# A minibinder against an actinomycete sigma-70 factor

The site on this target, an RNA polymerase sigma-70 factor from Actinomycetes, posed a problem of mixed chemistry. Its helices presented aromatic and small nonpolar side chains among acidic groups and arginines. A binder had to cover the nonpolar surface while accommodating the charges around it.

Target sequence: MSLSDPGPPDAASAAARLRFETVYDATYAAVLRFAQRRVHPSHAEDVAADVFVVAWRRIADVPREPDEARAWLFGVARRLLLASQRADQRRHALTLRIADDQVTGRLGSGVDADLVLHHVDLARAWRLLSPVHQESLALVVWDDLTSPQAAEVLGISAVAFRLRLSRARRALRRHLEPGTSPTTTTTTTTTDRAQQRSTR

Starting minibinder, 77 residues: MSLEERYAEKMRRILRARRRVIDELRAEAERSGAGGGMSAEEYRRRKAEIDAYFKRRLYRLFGRYFEEKAEEEEEEE

A model of the two together, with the target as the first chain:
């Protein structure tokens, strides 16, 4: 054991390793998916590896509760992604990479039948959102964060995040209405659902 | 190259290899799905085996990192 342990250092190292393994098992898939939504698929594993390297150095700072650890690691991922995506200016929002069918599947769940019937319109409305609004929605909808957790990831207050989220939801709804208004459908010569009999 | 940089690269290589093997499995399942080939249960079983293999490799890497890190801190006092 001099090789021997002088005692506590070996025990502390083993404890840190066990904590890291526990965190990794609980969070890796979520961290990978978080990265996959924000970078080209060929780079997502590299981002995830770099996130966990930060966790290695800072294992004592990683929260023990799994949901809090996940949020903490998402914060690390976001900071790494922002640093790598800076071309010449500081960015305040990451670009999301979410396929249209995933948009309609997650944003359309729990919505009324009109939104289900207009899946293309929902994906289109999503693409019209600003990066700031898309990121705010994604943190809640796809990353499954609470508002306080999402606020921590963004480095803003929970109140500010809830306001931003509310604005993002309103913007999404607005993009669904102006070009697909039921008023337009009910008054135009185009067949609405009630005028199927005059198919085109 | 720092300790963390060396281990980050080793970890990236392992995770990329896992990604390639999982992508091959997924592609196989998609080619088979319509014809009644690989079931969802078989896909999950195969993926679990792949994940277990790469988890063992990662755990060995983690162990080496923490041992080397402890040695580094001890000499530094």
């Amino acid at each position: 054991m001099s090789l021997s342990d002088p005692g506590p250092p070996d025990a502390a190292s083993a404890a840190a390793r066990l904590r890291f393994e526990t965190v990794y098992d609980a969070t890796y898939a979520a961290v990978l998916r978080f990265a996959q939504r924000r970078v080209h698929p060929s780079h997502a594993e590299d981002v995830a590896a770099d996130v966990f390297v930060v966790a290695w150095r800072r294992i004592a700072d990683v929260p023990r509760e799994p949901d809090e650890a996940r949020a903490w690691l998402f914060g690390v991922a976001r900071r790494l992604l922002l640093a790598s995506q800076r071309a010449d200016q500081r960015r305040h929002a990451l670009t999301l990479r979410i396929a249209d069918d995933q948009v309609t599947g997650r944003l359309g769940s729990g919505v009324d039948a009109d939104l289900v019937l207009h899946h293309v319109d929902l994906a289109r409305a999503w693409r019209l959102l600003s990066p700031v609004h898309q990121e705010s929605l994604a943190l809640v909808v796809w990353d499954d964060l609470t508002s306080p957790q999402a606020a921590e990831v963004l480095g803003i207050s929970a109140v500010a995040f809830r306001l931003r989220l509310s604005r993002a939801r309103r913007a999404l709804r607005r993009h669904l209405e102006p070009g697909t208004s039921p008023t337009t459908t009910t008054t135009t010569t185009t067949t609405d659902r009630a005028q199927q009999r005059s198919t085109r | 190259m720092s300790l963390e940089e060396r281990y980050a690269e080793k970890m990236r290589r392992i995770l990329r290899a896992r990604r390639r093997v999982i992508d091959e499995l997924r592609a196989e399942a998609e080619r088979s799905g319509a014809g009644g080939g690989m079931s969802a249960e078989e896909y999950r079983r195969r993926k679990a085996e792949i994940d277990a293999y790469f988890k063992r490799r990662l755990y060995r890497l983690f162990g080496r990192y923490f041992e080397e890190k402890a040695e580094e801190e001890e000499e530094e006092e």

All structures and binding effects described here were predicted by computation, and none was measured. Each candidate carried one binder mutation and was compared with the incumbent, the best design up to that point.

## Helix 2 and the aromatic face

F66L shortened the binder's Phe66, which lay against the target's Ala16, Arg17, Phe20 and Trp56 and made a backbone hydrogen bond to Ser13. The modelled interface deteriorated. Leu66 reached only Arg17, and the binder's Phe62 exchanged its contact with Tyr24 for one with Arg17. Leucine was probably too small to span the surface that the ring had covered.

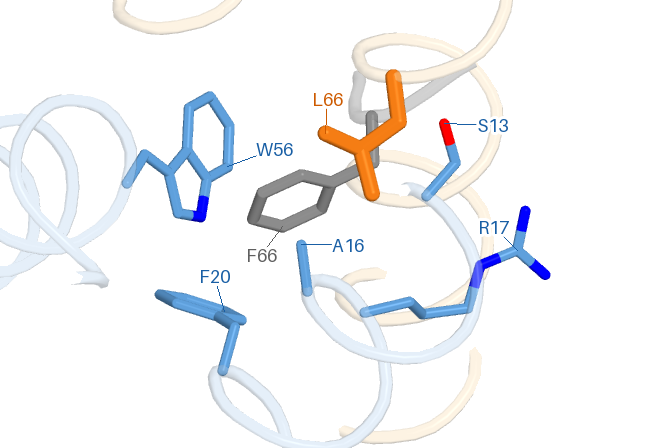
F66L beside target Ser13, Ala16, Arg17, Phe20 and Trp56, with the old side chain in gray, the new one in orange and target residues in blue, as in all close-ups. Each close-up shows one of several predicted models, with close polar atoms joined by dashes; some don't hold up in repeat predictions, and the text doesn't count them.

The next candidate carried Y59N. The binder's Tyr59 rested on the target's Glu21 and formed hydrogen bonds to that residue's backbone and to Asp25. The result was a poorer modelled interface. Asn59 still touched Glu21 but made neither hydrogen bond, and the binder's Phe66 lost Trp56. Although asparagine is polar, it apparently lacked the necessary reach.

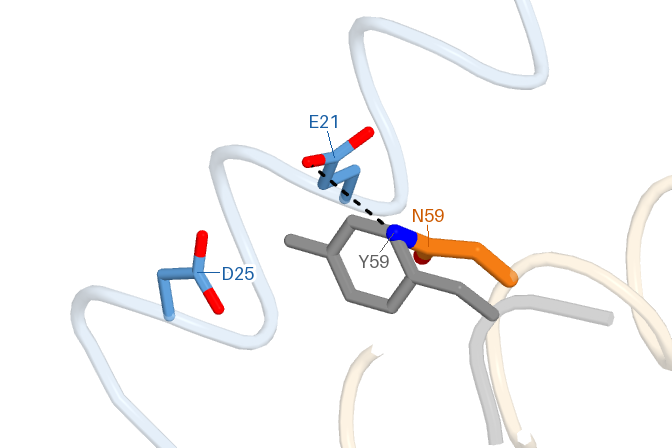
Y59N with target Glu21 and Asp25.

## The acidic residues

R16E reversed the charge of the binder's Arg16, which formed a salt bridge with the target's Asp46. The modelled interface deteriorated sharply, and the binder could no longer be placed reliably. The mutation removed an ion pair and set a carboxylate near both Glu45 and Asp46, where repulsion was likely.

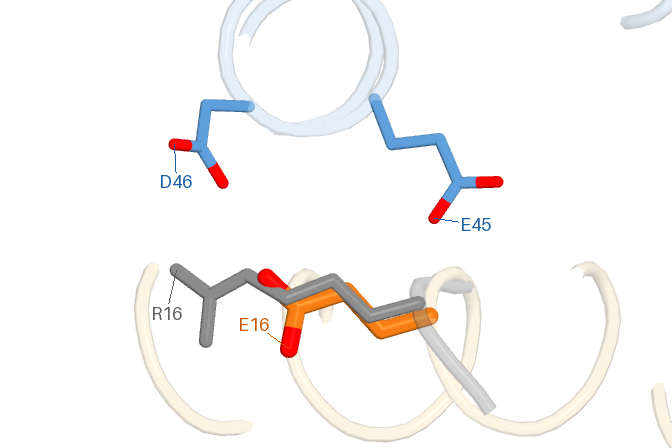
R16E with target Glu45 and Asp46.

Y59K put lysine in place of the binder's Tyr59, the hydrogen-bond partner of the target's Glu21 and Asp25. This candidate's modelled interface deteriorated. Lys59 formed a salt bridge with Asp25 but lost all contact with Glu21. Together with the asparagine result, this suggested that a polar or complementary group was insufficient without tyrosine's combination of a rigid ring and a well-placed hydroxyl.

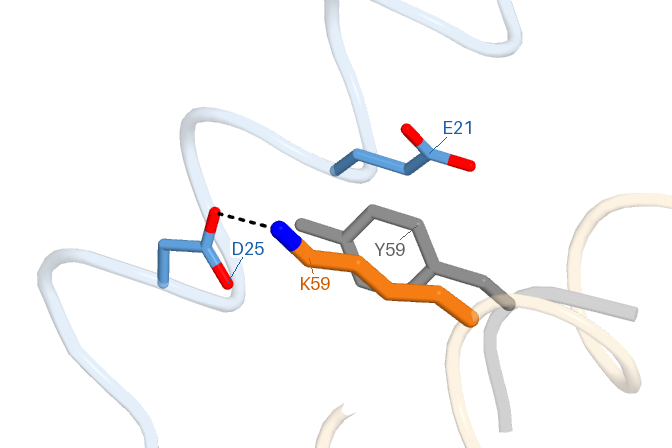
Y59K with target Glu21 and Asp25.

## Helix 1 near Trp56 and Arg57

E4D removed a methylene from the binder's Glu4, which lay against the target's Val53 and Arg57. The modelled interface was essentially unchanged. Asp4 gave up Val53 but stayed against Arg57 and formed a salt bridge with it, so the loss and gain may have offset each other. Glu4 was retained.

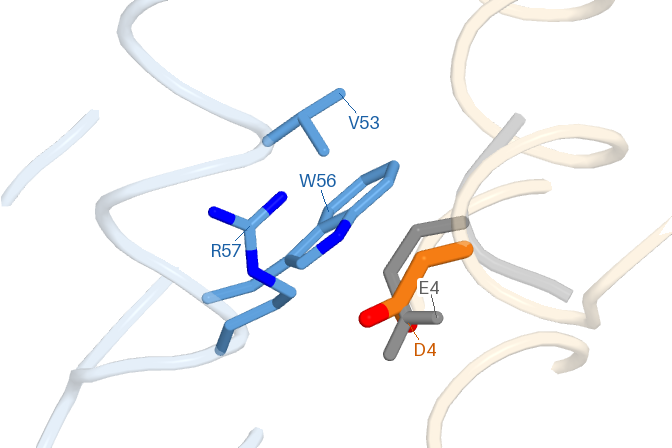
E4D with target Val53, Trp56 and Arg57.

In M11L, leucine replaced the binder's Met11, which sat among the target's Tyr24, Ala49, Phe52 and Trp56. The modelled interface improved, and this candidate became the incumbent. Leu11 touched only Ala49 and Trp56, so the contacts did not explain the gain. Leucine favors helices and has fewer rotatable bonds than methionine, which may have made it easier to hold in place.

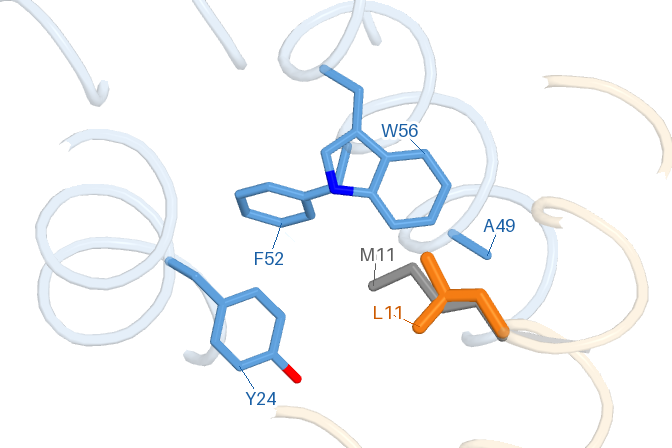
M11L with target Tyr24, Ala49, Phe52 and Trp56.

## Helix 2 from Asp25 to Arg17

K55L exchanged the binder's Lys55, salt-bridged to the target's Asp25, for a nonpolar residue. A large deterioration of the modelled interface followed, with no dependable binding arrangement. Leucine could offer the carboxylate neither a countercharge nor a hydrogen bond, and the ion pair may have helped to position helix 2.

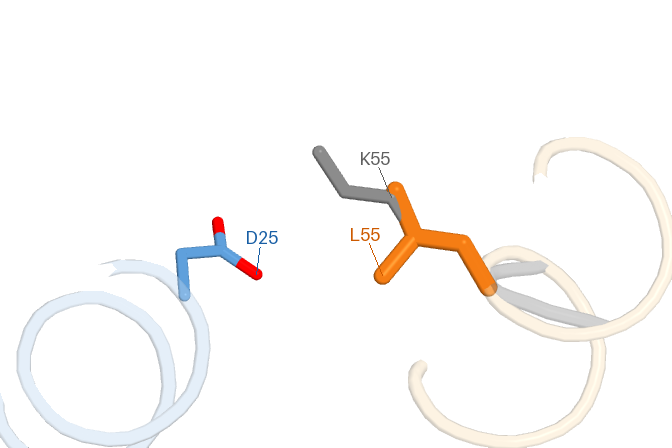
K55L with target Asp25, the variant overlaid on the incumbent's pose.

Y65L removed the ring of the binder's Tyr65, which leaned on the target's Trp56. The modelled interface held level, and the mutation was not carried forward. Leu65 kept the contact with Trp56. The binder's Tyr7, Leu11 and Phe62 lost theirs, while its Glu4 reached Trp56 and paired with Arg57, and its Arg12 touched Ala49. These rearrangements appeared to balance out.

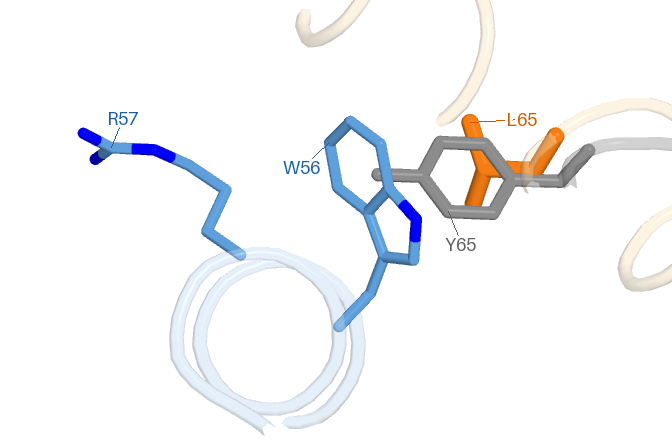
Y65L with target Trp56 and Arg57.

L58D introduced a charge at the binder's Leu58, which lay against the target's Tyr24. Here the modelled interface deteriorated, even though Asp58 kept that contact and added a hydrogen bond to Tyr24, and the binder's Arg12 gained Ala49. The bond probably did not repay the cost of taking a carboxylate out of water beside an aromatic ring. Aspartate's low helix propensity may also have contributed.

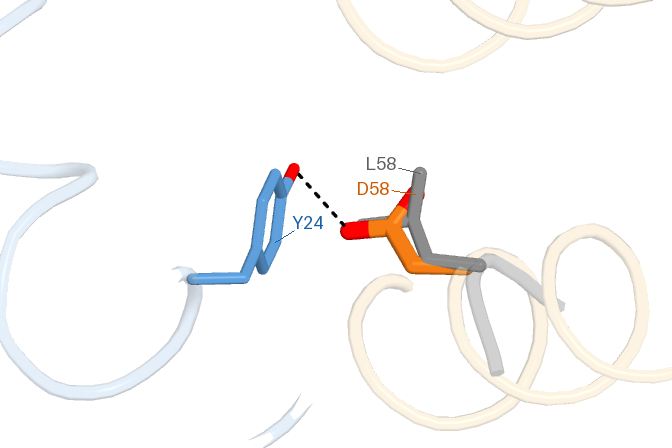
L58D with target Tyr24.

L58V replaced the same leucine, next to the target's Tyr24, with a shorter branched residue. It brought an improvement in the modelled interface and joined Leu11 in the new incumbent. Val58 touched Phe20 as well as Tyr24. On binder helix 1, Arg12 gained Ala49, Leu15 gained Ala48, and Arg19 gained a hydrogen bond to the backbone of Pro41. On helix 2, Tyr59 no longer rested on Asp25, Phe62 on Tyr24, or Phe66 on Arg17. The compact nonpolar side chain may have let the whole binder settle into a better fit.

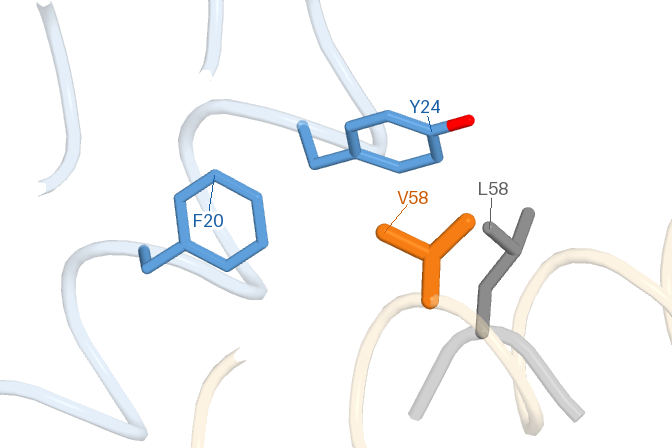
L58V with target Phe20 and Tyr24.

E67A truncated the binder's Glu67, which formed a salt bridge with the target's Arg17. Little changed in the quality of the modelled interface, and the incumbent stood. Ala67 had no persistent partner, and the binder's Arg19 and Lys55 lost side-chain packing with Pro41 and Asp25, respectively. The ion pair, at the end of the binding face, may have been too exposed to water to contribute much.

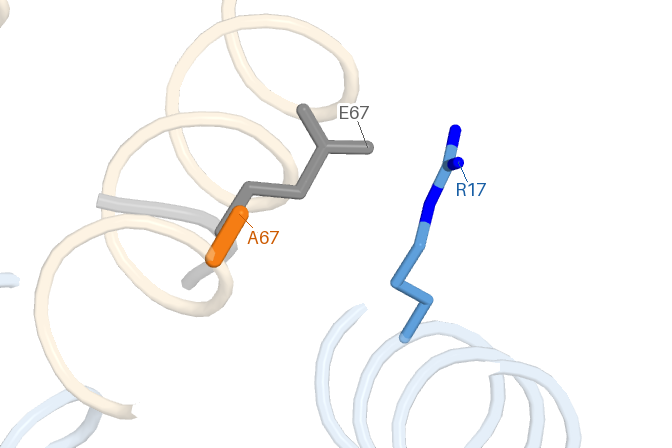
E67A with target Arg17.

## Packing along both helices

L15K placed a positive charge at the binder's Leu15, which nestled among the target's Tyr28, Glu45, Ala48 and Ala49. The modelled interface deteriorated severely, leaving the binder's position uncertain. Although Glu45 offered a possible partner, the surroundings were largely nonpolar, and burying an ammonium group there was probably too costly.

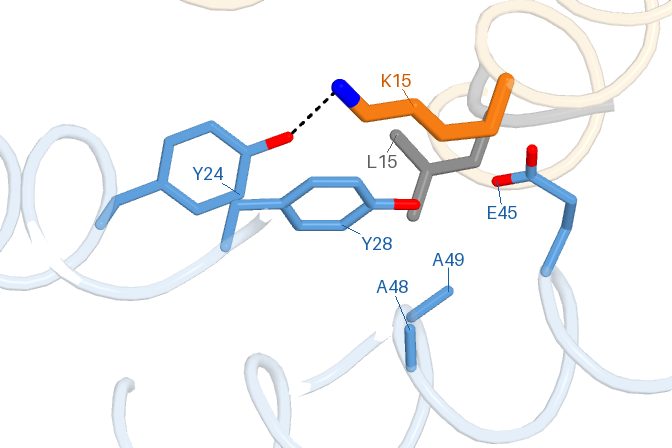
L15K with target Tyr24, Tyr28, Glu45, Ala48 and Ala49.

G63A added a methyl group to the binder's Gly63, which only grazed the target's Arg17. The modelled interface neither improved nor deteriorated appreciably. Ala63 made no lasting contact, and the binder's Ala8 lost Val53. Alanine generally stabilizes helices relative to glycine, but no benefit was evident at this marginal position, and glycine stayed.

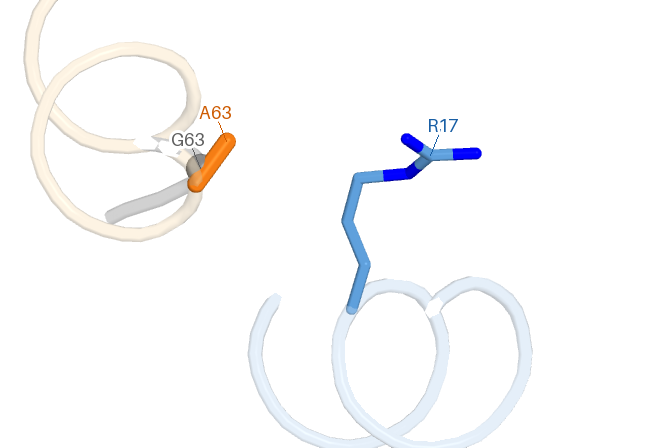
G63A with target Arg17.

L15F enlarged the binder's Leu15 in its niche between the target's Tyr28, Glu45, Ala48 and Ala49. The candidate had a modelled interface comparable to the incumbent's and was not adopted. Phe15 kept those neighbors and extended to Tyr24 and Phe52. However, the binder's Arg19 lost both its hydrogen bond and its contact with Pro41, and Lys55 no longer lay against Asp25. The niche seemed to accept a larger nonpolar group, with losses elsewhere cancelling the added coverage.

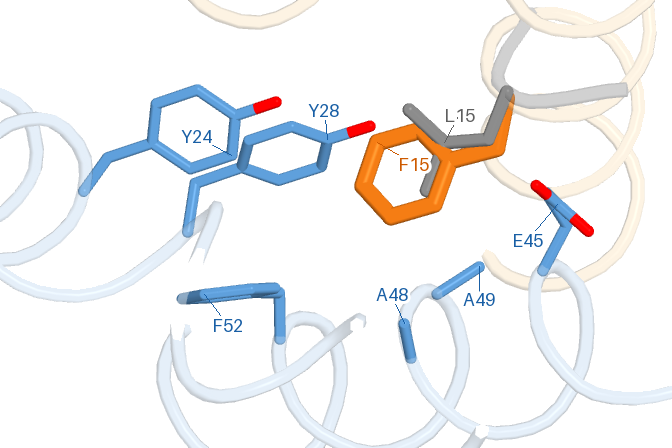
L15F with target Tyr24, Tyr28, Glu45, Ala48, Ala49 and Phe52.

E4Y set an aromatic ring in place of the binder's Glu4, next to the target's Val53 and Arg57. Deterioration of the modelled interface resulted. Tyr4 touched the same residues, but the binder's Arg18, Lys55 and Tyr59 lost packing with Tyr28, Asp25 and Phe20, respectively. Since aspartate had been tolerated, a negative charge near Arg57 may have been useful, or the ring's bulk may have shifted the binder.

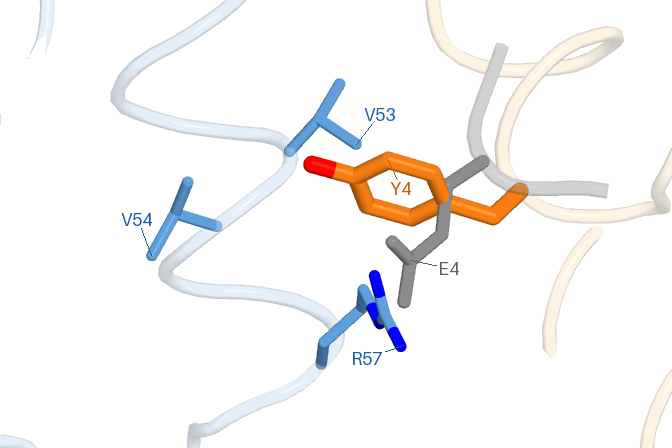
E4Y with target Val53, Val54 and Arg57.

V58F enlarged the binder's Val58, which fitted against the target's Phe20 and Tyr24. The modelled interface deteriorated greatly, and no credible arrangement of the complex emerged. Crowding was the likely cause. Among the nonpolar residues examined here, the predictions favored valine over leucine and phenylalanine least, consistent with a tight space.

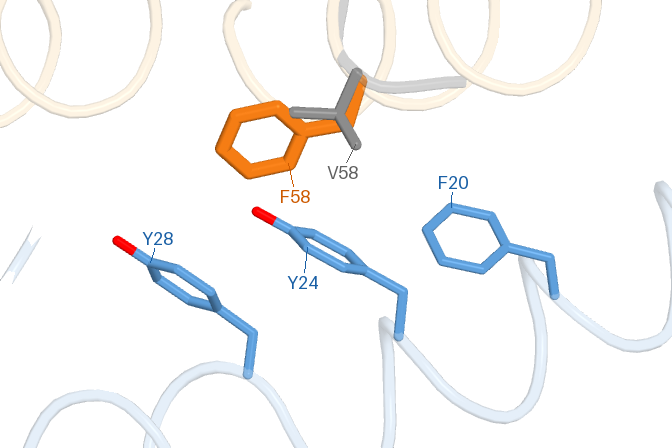
V58F with target Phe20, Tyr24 and Tyr28, the variant overlaid on the incumbent's pose.

## Helix 1 arginines facing Asp46 and Asp50

R16L neutralized the binder's Arg16, the ionic partner of the target's Asp46. Its modelled interface deteriorated substantially. Leu16 rested on Glu45, while the binder's Arg12 took over the salt bridge to Asp46 and abandoned Asp50 and Ala49. The binder's Ala8 also lost Val53. A single arginine apparently could not serve both aspartates. Because leucine and glutamate both fared badly, losing the positive side chain seemed costly even without added repulsion.

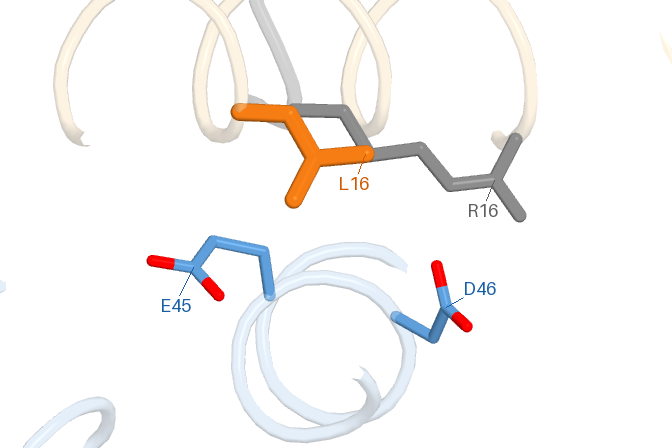
R16L with target Glu45 and Asp46.

R12L substituted leucine for the binder's Arg12, which ran along the target's Asp46 and Ala49 and formed a salt bridge with Asp50. The modelled interface underwent a major deterioration, and no binding mode could be assigned with confidence. Leucine might have covered Ala49, but it probably left Asp50 without a partner and put a nonpolar group between acidic residues.

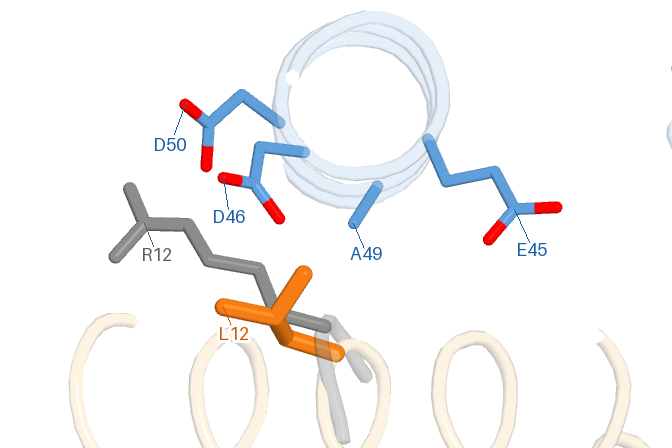
R12L with target Glu45, Asp46, Ala49 and Asp50.

## The resulting complex

The best design overall carried M11L and L58V. Its interface was predicted with confidence and, in the model, was greatly improved over that of the starting design.

Final sequence: MSLEERYAEKLRRILRARRRVIDELRAEAERSGAGGGMSAEEYRRRKAEIDAYFKRRVYRLFGRYFEEKAEEEEEEE

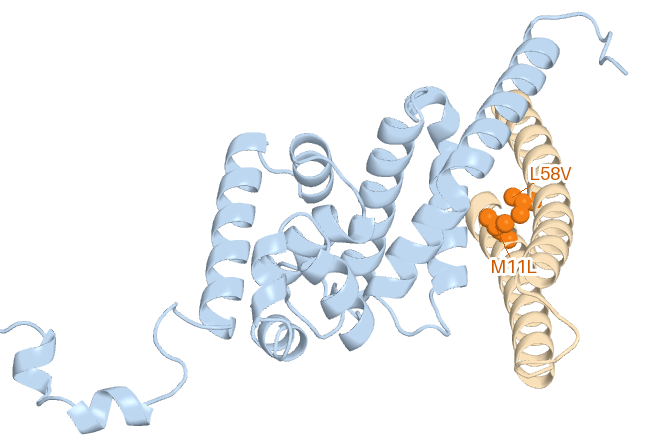
The final complex, with the target in pale blue, the binder in pale orange and the side chains that differ from the start as orange spheres.

## What the target asked of a binder

The predictions favored positive side chains opposite the target's aspartates: binder Arg12 at Asp50, Arg16 at Asp46 and Lys55 at Asp25. Every replacement tested at these positions was predicted to be very damaging. The binder's Arg19 also paired with Glu45, although it was never varied.

Across the nonpolar surface, the predictions favored fit over bulk. Leucine suited binder position 11, against the target's Ala49 and Trp56, and valine suited position 58, against Phe20 and Tyr24. Position 15, beside Tyr28, accepted leucine or phenylalanine. Rings were preferred at position 59, where tyrosine hydrogen-bonded to the Glu21 backbone and Asp25, and at position 66, where phenylalanine outperformed leucine in the starting design.

Binder positions 63, 65 and 67 tolerated the mutations tried, and position 4 accepted either acidic residue. The predictions argued against lysine at 15, aspartate or phenylalanine at 58, tyrosine at 4 and, as a general lesson, any loss of the positive charges that faced the target's aspartates.